# A nanobody against ComFB, mutant by mutant

Target, the late competence development protein ComFB from Chromatiaceae (possibly a single domain): MLSSIGNYFERLVMERIHGVLGENGSEFDTTYIEDLACVALNYLPPRYVRHAVDLASHLSDSDHRNMREEVSDAVNFAIATTQRRQGARDENLE

Starting binder, a 120-residue nanobody: QVQLVETGGGLVQAGGSLRLSCAASGNIDSIAVNGWFRQAPGKQRELVAAIRRLGRINYADSVKGRFTISRDNTKGSVYLQMNSLKPEDTAVYYCAALVEAPDSSLTWYWGRGTQVTVSS

Backbone model:
């Protein structure tokens, strides 16, 4: 196990997941959240780093926007494609 | 704020083909993912195919190689071409859209469904 490196996208993915689900369903269990993270990370290119702060300091503003857009797209797709037990018809407000 | 209307369902013999269409209206620019789901009597709804805004597509294993999802970005219409149909494909098919609100929340919108019946 390489304990000195990590995937830079991990934090961004988790921030996006919590941002989306915390407002509409903070009751989701950790297993579902972890399934979403796995699916989203597998859709993203690998970005392993030893020092996330060092990488962040070399990214332009447009680089940060592009990375956040890719993360959002991957998480949205994970939510759409990861199976839920409750039917979406029961969630219609109309 | 999205309305979805399915067309193209019907009765077809096994081995045949159908093409489902979904017309979307309303705030379609906010759609992050389009999808087709199906529900057979007595079963839970299941994902059949999904296409994300950036074009990546996912299929259920049971339909891979037989079904094709596509989207007309100009009209916002979504299609499901179903080939080599089997009796097991008999279900109500729902068009669905996952919509991202300005506050980043996600909401599913659903069509009324269209019946597909595959006879042997």
């Amino acid at each position: 196990m390489l304990s000195s490196i990590g995937n830079y996208f991990e934090r961004l993915v988790m921030e996006r997941i919590h941002g989306v689900l915390g407002e509409n369903g903070s009751e989701f269990d950790t297993t579902y959240i972890e399934d979403l993270a796995c699916v989203a990370l597998n859709y993203l290119p690998p970005r392993y780093v030893r020092h996330a702060v060092d990488l962040a300091s070399h990214l332009s503003d447009s680089d940060h926007r592009n990375m956040r857009e890719e993360v959002s797209d991957a998480v949205n797709f994970a939510i759409a494609t990861t199976q839920r037990r409750q039917g979406a018809r029961d969630e219609n407000l109309e | 704020q999205v309305q979805l209307v399915e067309t193209g369902g019907g009765l077809v013999q096994a081995g045949g083909s159908l093409r489902l269409s979904c017309a979307a209206s309303g705030n379609i620019d906010s759609i992050a993912v389009n999808g087709w789901f199906r529900q057979a009597p007595g079963k839970q709804r299941e994902l059949v195919a999904a296409i994300r805004r950036l074009g990546r597509i996912n299929y259920a294993d049971s339909v891979k190689g037989r079904f094709t999802i596509s989207r007309d970005n100009t009209k916002g219409s979504v299609y499901l071409q179903m080939n080599s149909l089997k009796p097991e494909d008999t279900a109500v098919y729902y068009c669905a859209a996952l919509v991202e609100a300005p506050d980043s929340s996600l909401t599913w919108y659903w069509g009324r469904g269209t019946q597909v019946t595959v006879s042997s």

The site is a helical surface of the target comprising Arg16, Gly19, Val20, Tyr43, Asn66, Glu69, Glu70, Asp73, Ala74, Asn76, Phe77, Ile79, Ala80 and Thr81. Numbering is sequential along each chain, with no antibody scheme, and every mutation is in the binder. All structures and outcomes are computed, not measured, and real binding may differ.

The starting nanobody is the current lead at the outset. The model cannot place it reliably on the target.

## 1. Positions 56 and 107

This mutant has leucine in place of Arg56 in CDR2 and serine in place of Thr107 in CDR3. Neither original residue has an established contact. Taken together, the mutations appear neutral for predicted binding. The pose remains uncertain, and neither is kept.

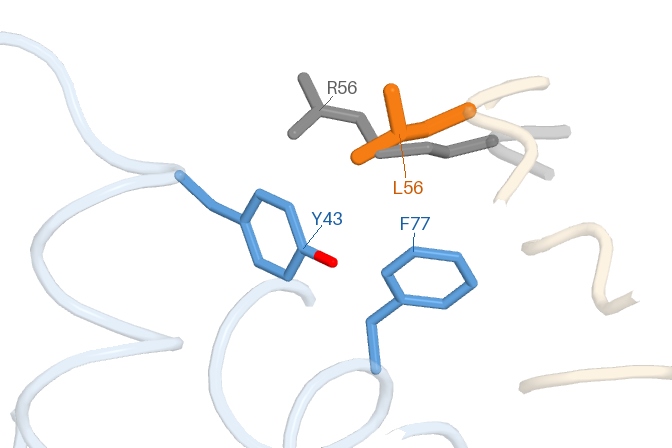
Leucine in place of Arg56 near target Tyr43 and Phe77, with the old side chain gray, the new one orange and target residues blue. Only one of the repeated predictions is pictured each time, with dashes for its possible hydrogen bonds; only those that persist from model to model count as bonds in the text.

## 2. Position 101

Glycine goes in place of Ala101, a CDR3 residue with no known partner. The annotation is affinity-neutral, as predicted. Removing a methyl group should loosen the loop, but no dependable pose emerges and the current lead stays.

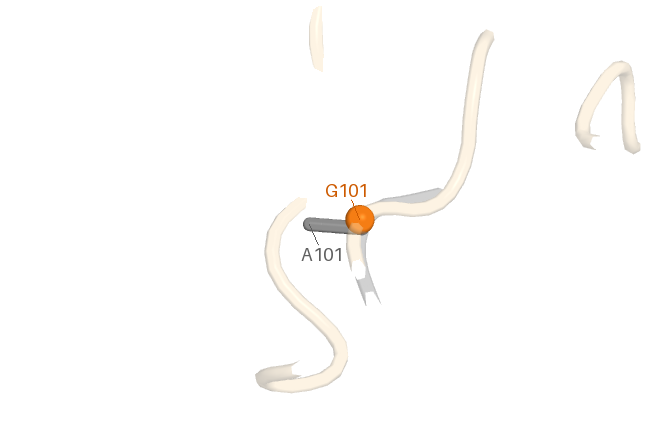
Glycine in place of Ala101, with no target residue close enough to draw.

## 3. Position 56

Leucine in place of Arg56, whose partners are undefined, is now the only mutation. The computed consequence for complex formation is little or no difference. Exchanging this charge for a hydrophobic side chain does not by itself settle the binder, and it is set aside.

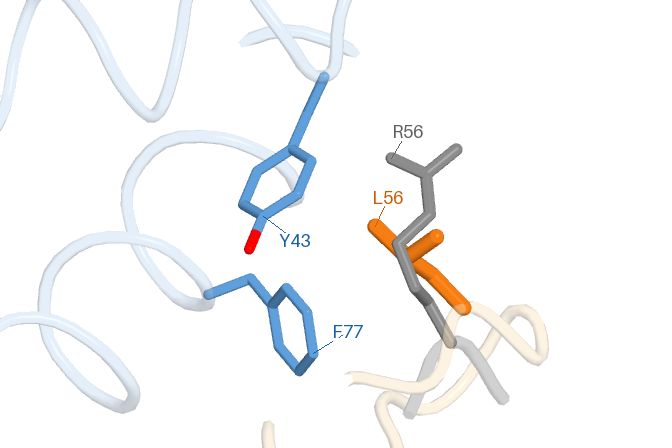
Leucine in place of Arg56, with target Tyr43 and Phe77.

## 4. Positions 32 and 58

The mutant carries glycine in place of Ala32 in CDR1 and proline in place of Asn58 in CDR2, both without assignable contacts. The predicted verdict is destabilizing for binding, and the pair is dropped. Both alter backbone freedom, which may matter, but the pose is too uncertain to say.

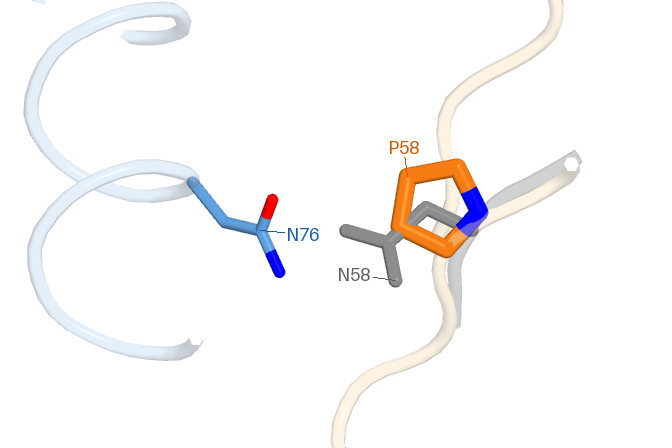
Proline in place of Asn58 with target Asn76, the old binder laid onto the new pose.

## 5. Positions 56 and 98

Tyrosine in place of Arg56 comes with glutamine in place of Leu98 in CDR3. Neither old side chain has a reliable position against the target. This mutant probably binds worse, by prediction, and is not retained. No trustworthy contacts are available to explain why.

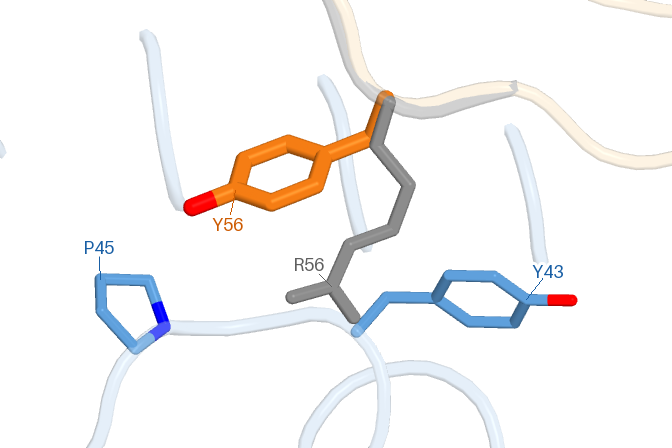
Tyrosine in place of Arg56 with target Tyr43 and Pro45, the old binder laid onto the new pose.

## 6. Position 105

Aspartate goes in place of Ser105 in CDR3, which has no defined contact. The mutation is predicted to weaken binding, so serine stays. Added negative charge may suit this acidic target poorly, although there is no firm pose to support the idea.

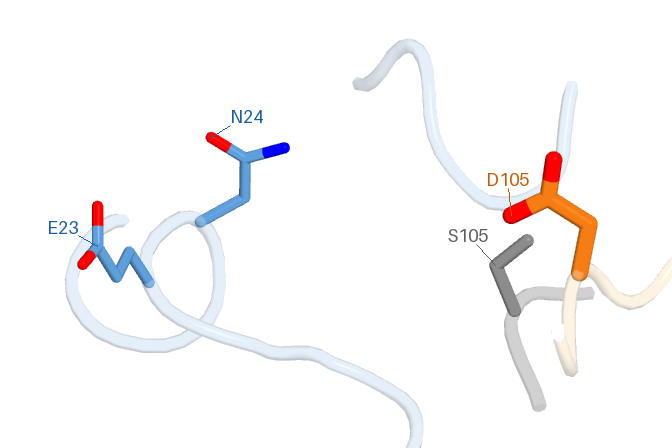
Aspartate in place of Ser105, with target Glu23 and Asn24.

## 7. Positions 50 and 56

CDR2 receives leucine in place of Ala50 and valine in place of Arg56, neither of which has known partners. Taken together, they appear to disfavor binding in the model and are discarded. The binder remains unsettled, so simply adding hydrophobic side chains to this loop seems insufficient.

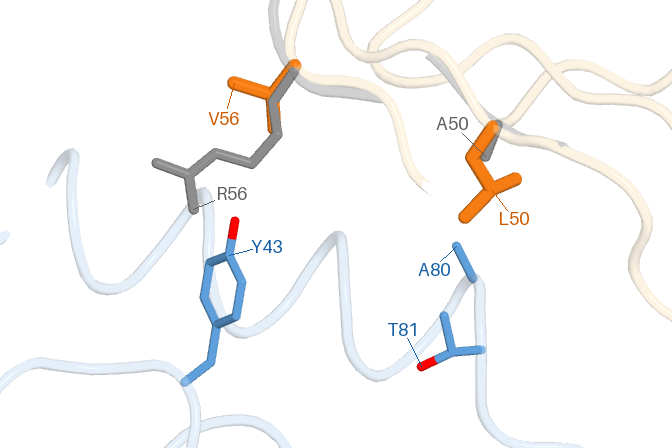
Valine in place of Arg56 and leucine in place of Ala50 with target Tyr43, Ala80 and Thr81, the old binder laid onto the new pose.

## 8. Positions 33 and 100

This mutant has proline in place of both Val33 in CDR1 and Glu100 in CDR3. Their contacts are undetermined. The predicted annotation is affinity-reducing, and the current lead is unchanged. Proline restricts the backbone and removes an amide hydrogen, which could distort either loop, but the pose is again unresolved.

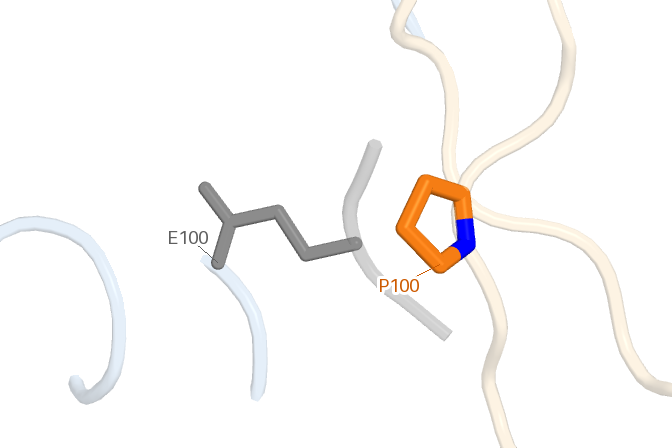
Proline in place of Glu100, the old binder laid onto the new pose, with no target residue close enough to draw.

## 9. Positions 56 and 58

Leucine in place of Arg56 is paired with tyrosine in place of Asn58. Neither old residue has an identifiable partner. The computed consequence for complex formation is a gain, and this mutant becomes the current lead.

A defined pose appears. Leu56 rests against target Tyr43 and Phe77, and Tyr58 against target Phe77 and Thr81. Two polar side chains have given way to ones that can cover an aromatic patch. Since leucine alone was neutral, Tyr58 seems necessary for this step, though it may depend on Leu56.

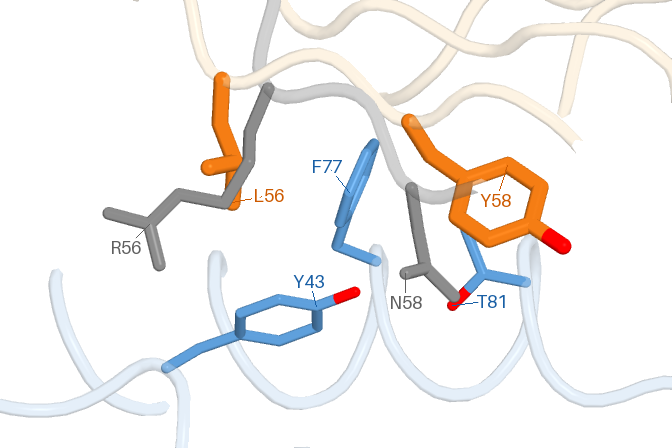
Leucine in place of Arg56 and tyrosine in place of Asn58, with target Tyr43, Phe77 and Thr81.

## 10. Positions 56 and 104

The mutations are phenylalanine in place of Leu56, which lies against target Tyr43 and Phe77, and isoleucine in place of Ser104, which grazes target Arg16 and Val20 from CDR3. The predicted verdict is strongly destabilizing for binding, and both are rejected. The defined pose is lost. A rigid ring may fit poorly beside the two target aromatics, but Ile104 could also be responsible.

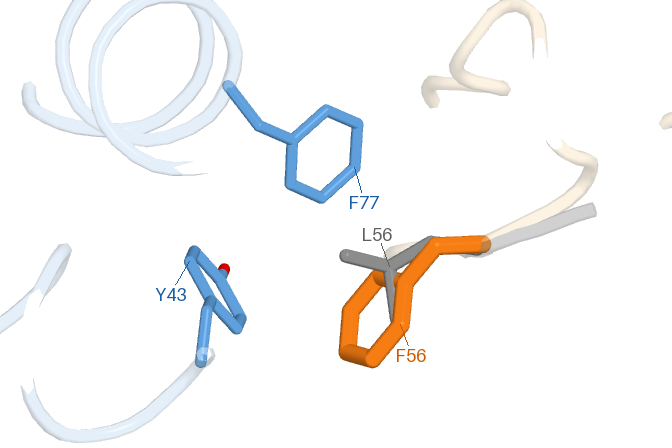
Phenylalanine in place of Leu56 with target Tyr43 and Phe77, the mutant laid onto the earlier design's pose.

## 11. Position 32

Tyrosine goes in place of Ala32, whose methyl group meets target Asn76. This mutant is expected to bind far worse and is not kept. The model can no longer place the binder reliably. Alanine probably sits too close to the target helix to leave room for a ring.

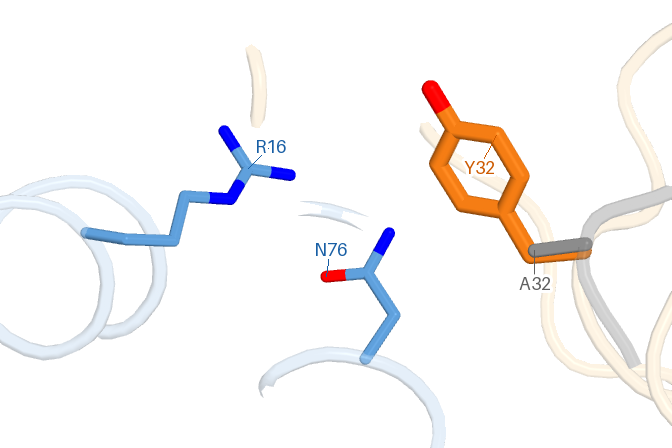
Tyrosine in place of Ala32, with target Arg16 and Asn76.

## 12. Position 52

Glycine goes in place of Arg52 in CDR2. The arginine contacts target Phe77 and Asp73, forming a salt bridge with the latter. The mutation is predicted to strengthen binding greatly, and it enters the current lead.

Gly52 only brushes target Phe77, while binder Leu54 now settles against target Asp73. The long arginine may have held the loop away from the helix. A salt bridge can cost more in crowding and lost hydration than it returns.

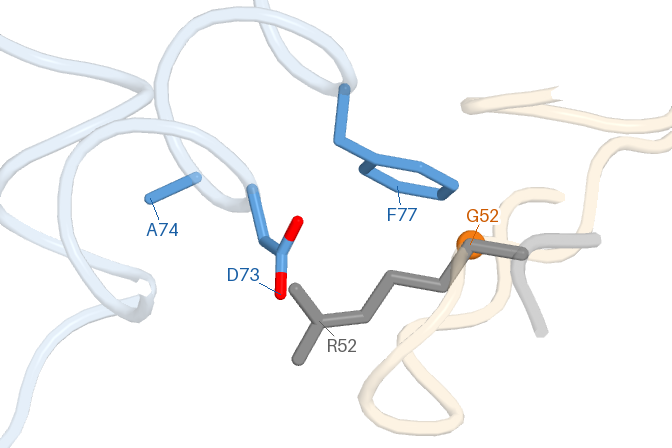
Glycine in place of Arg52, with target Asp73, Ala74 and Phe77.

## 13. Positions 52 and 54

This mutant has serine in place of Gly52, which lightly touches target Phe77, and arginine in place of Leu54, which lies along target Glu70 and Asp73. Taken together, they appear to favor binding in the model, and both join the current lead.

Ser52 hydrogen-bonds to target Asp73 and packs against Phe77. Arg54 runs along target Glu69, Glu70 and Asp73, making a salt bridge to Glu69, a hydrogen bond to Asn66 and a backbone hydrogen bond to Asp73. Binder Arg53 also gains a backbone bond to target Asp73, binder Val33 reaches target Asn76, and binder Leu56 reaches target Ala74. Serine plausibly adds polarity without bulk, and arginine suits acidic neighbors better than leucine does, but their shares cannot be separated.

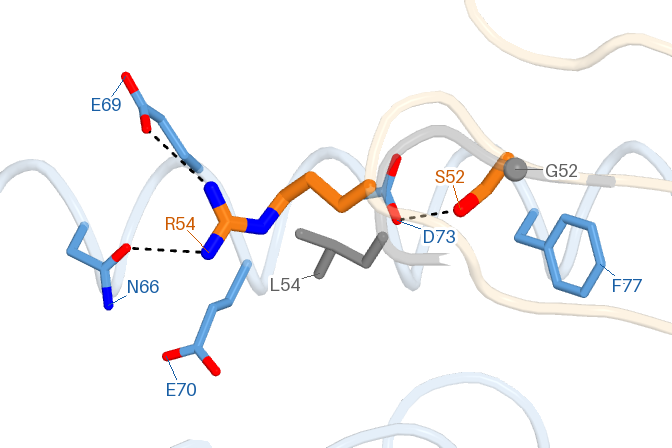
Arginine in place of Leu54 and serine in place of Gly52, with target Asn66, Glu69, Glu70, Asp73 and Phe77.

## 14. Positions 57 and 106

Tyrosine in place of Ile57 in CDR2 accompanies serine in place of Leu106 in CDR3. Ile57 skims target Phe77, while Leu106 nestles against target Val20, Asn76 and Ile79. The predicted annotation is affinity-reducing, so neither is kept.

Tyr57 remains marginal, Ser106 only grazes target Val20 and Asn76, and binder Leu56 loses target Ala74. Lost hydrophobic packing at 106 is the likelier cause, though it is not tested alone.

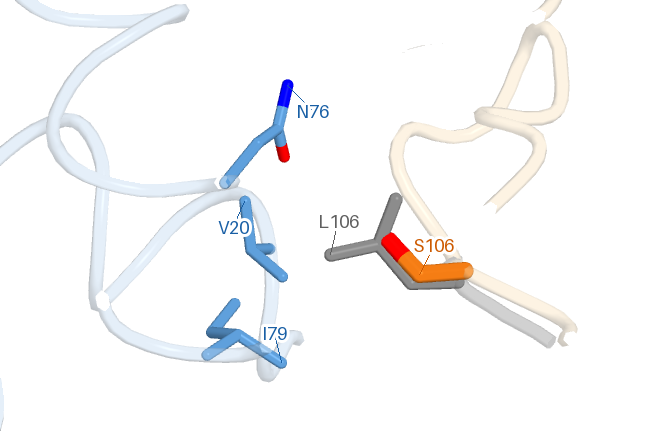
Serine in place of Leu106, with target Val20, Asn76 and Ile79.

## 15. Position 53

Lysine goes in place of Arg53 in CDR2, which hydrogen-bonds to target Asp73 through the backbone. The computed consequence for complex formation is essentially no difference, and arginine stays. Lys53 keeps the bond, as befits a main-chain contact.

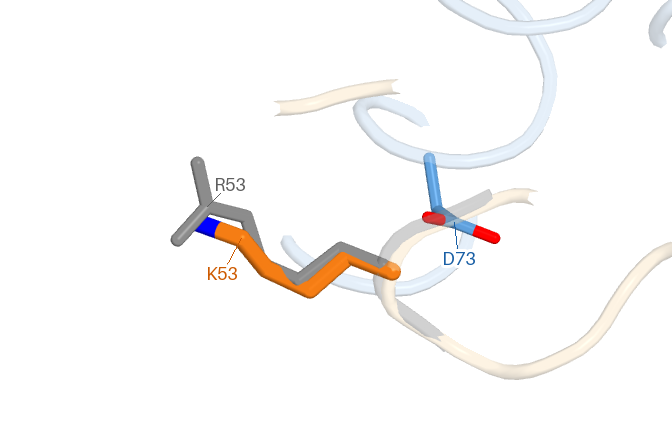
Lysine in place of Arg53, with target Asp73.

## 16. Positions 58 and 98

The mutant has tryptophan in place of Tyr58, which covers target Phe77 and Thr81, and isoleucine in place of Leu98, which meets target Ala80. The predicted verdict is neutral for binding, leaving the current lead as it is. Both replacements keep the same partners, suggesting that these positions tolerate different hydrophobic shapes.

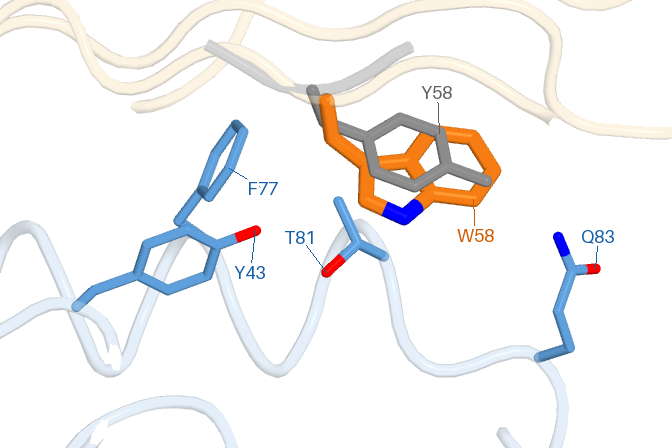
Tryptophan in place of Tyr58, with target Tyr43, Phe77, Thr81 and Gln83.

## 17. Positions 58 and 105

Valine in place of Tyr58 comes with glycine in place of Ser105. Tyr58 contacts target Phe77 and Thr81, and Ser105 just reaches target Val20. This mutant is expected to bind about equally and is not adopted.

Val58 keeps both partners, while Gly105 has no lasting contact. In this established interface, position 58 seems to need nonpolar surface but not necessarily a ring.

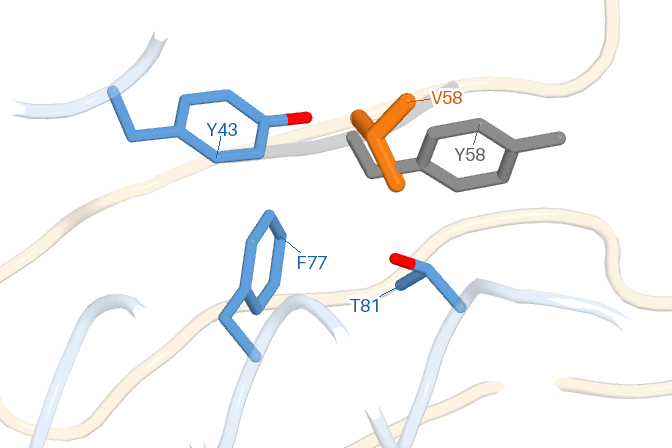
Valine in place of Tyr58, with target Tyr43, Phe77 and Thr81.

## 18. Position 104

Leucine goes in place of Ser104, which lightly touches target Arg16, Gly19 and Val20. The mutation is predicted to leave binding about unchanged, and serine stays. Leu104 packs against target Gly19, but binder Leu56 loses target Ala74, so the effects may cancel. Tolerance of leucine here hints that phenylalanine was the larger problem in mutant 10.

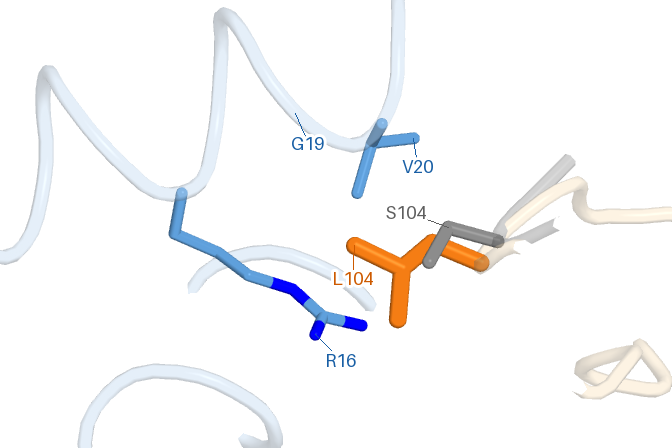
Leucine in place of Ser104, with target Arg16, Gly19 and Val20.

## 19. Positions 32 and 56

This mutant has histidine in place of Ala32, which touches target Asn76, and methionine in place of Leu56, which contacts target Tyr43, Ala74 and Phe77. Taken together, they appear to disfavor binding in the model and are dropped.

His32 hydrogen-bonds to target Asp73 and Asn76, Met56 adds target Asp73 to leucine's partners, and binder Arg54 gains a salt bridge to it. However, binder Ser52 and Arg53 lose their hydrogen bonds to target Asp73, and binder Val33 loses target Asn76. The new contacts seem to displace better ones. Bulk at 32 would fit the tyrosine result, but methionine may contribute.

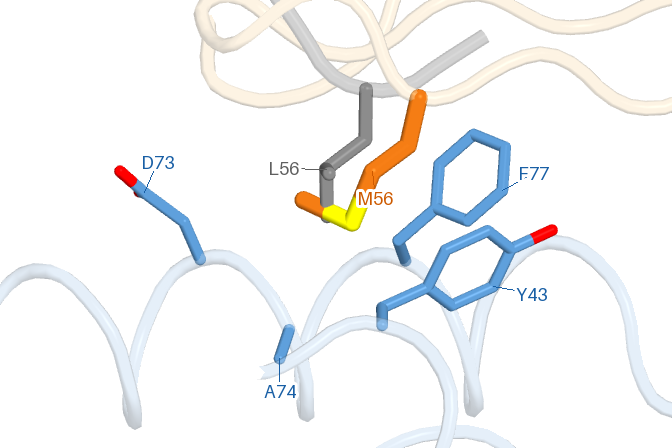
Methionine in place of Leu56, with target Tyr43, Asp73, Ala74 and Phe77.

## The final design

Mutant 13 is the best overall, with a confidently modelled interface and far better predicted binding than the start. Its four changes, Ser52, Arg54, Leu56 and Tyr58, all lie in CDR2.

Final sequence: QVQLVETGGGLVQAGGSLRLSCAASGNIDSIAVNGWFRQAPGKQRELVAAISRRGLIYYADSVKGRFTISRDNTKGSVYLQMNSLKPEDTAVYYCAALVEAPDSSLTWYWGRGTQVTVSS

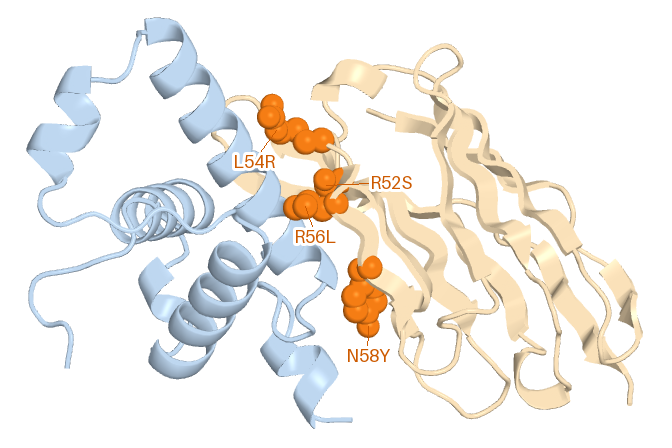
The whole complex, target pale blue and binder pale orange, with side chains that differ from the start as orange spheres.

## What the target wants

The predictions favor nonpolar cover around target Phe77, supplied by binder Val33, Ala50, Leu56 and Tyr58. Leucine is the best-supported choice at 56, while 58 also accepts tryptophan or valine in the combinations tried. Binder Leu47 in the framework meets target Thr81, Leu98 and Trp108 meet target Ala80, and Leu106 covers target Val20 and Ile79.

On the acidic side, they favor a small residue at binder position 52, with serine and the backbone of 53 and 54 hydrogen-bonding to target Asp73. Binder Arg54 complements target Glu69, and binder Glu100 pairs with target Arg16.

The predictions argue against arginine at 52 and a bulky ring at 32. Less certainly, because they came in pairs, they disfavor phenylalanine at 56, serine at 106 and the prolines tried. Extra contacts appear to be a poor trade when they disrupt the hydrogen bonds from CDR2 to target Asp73.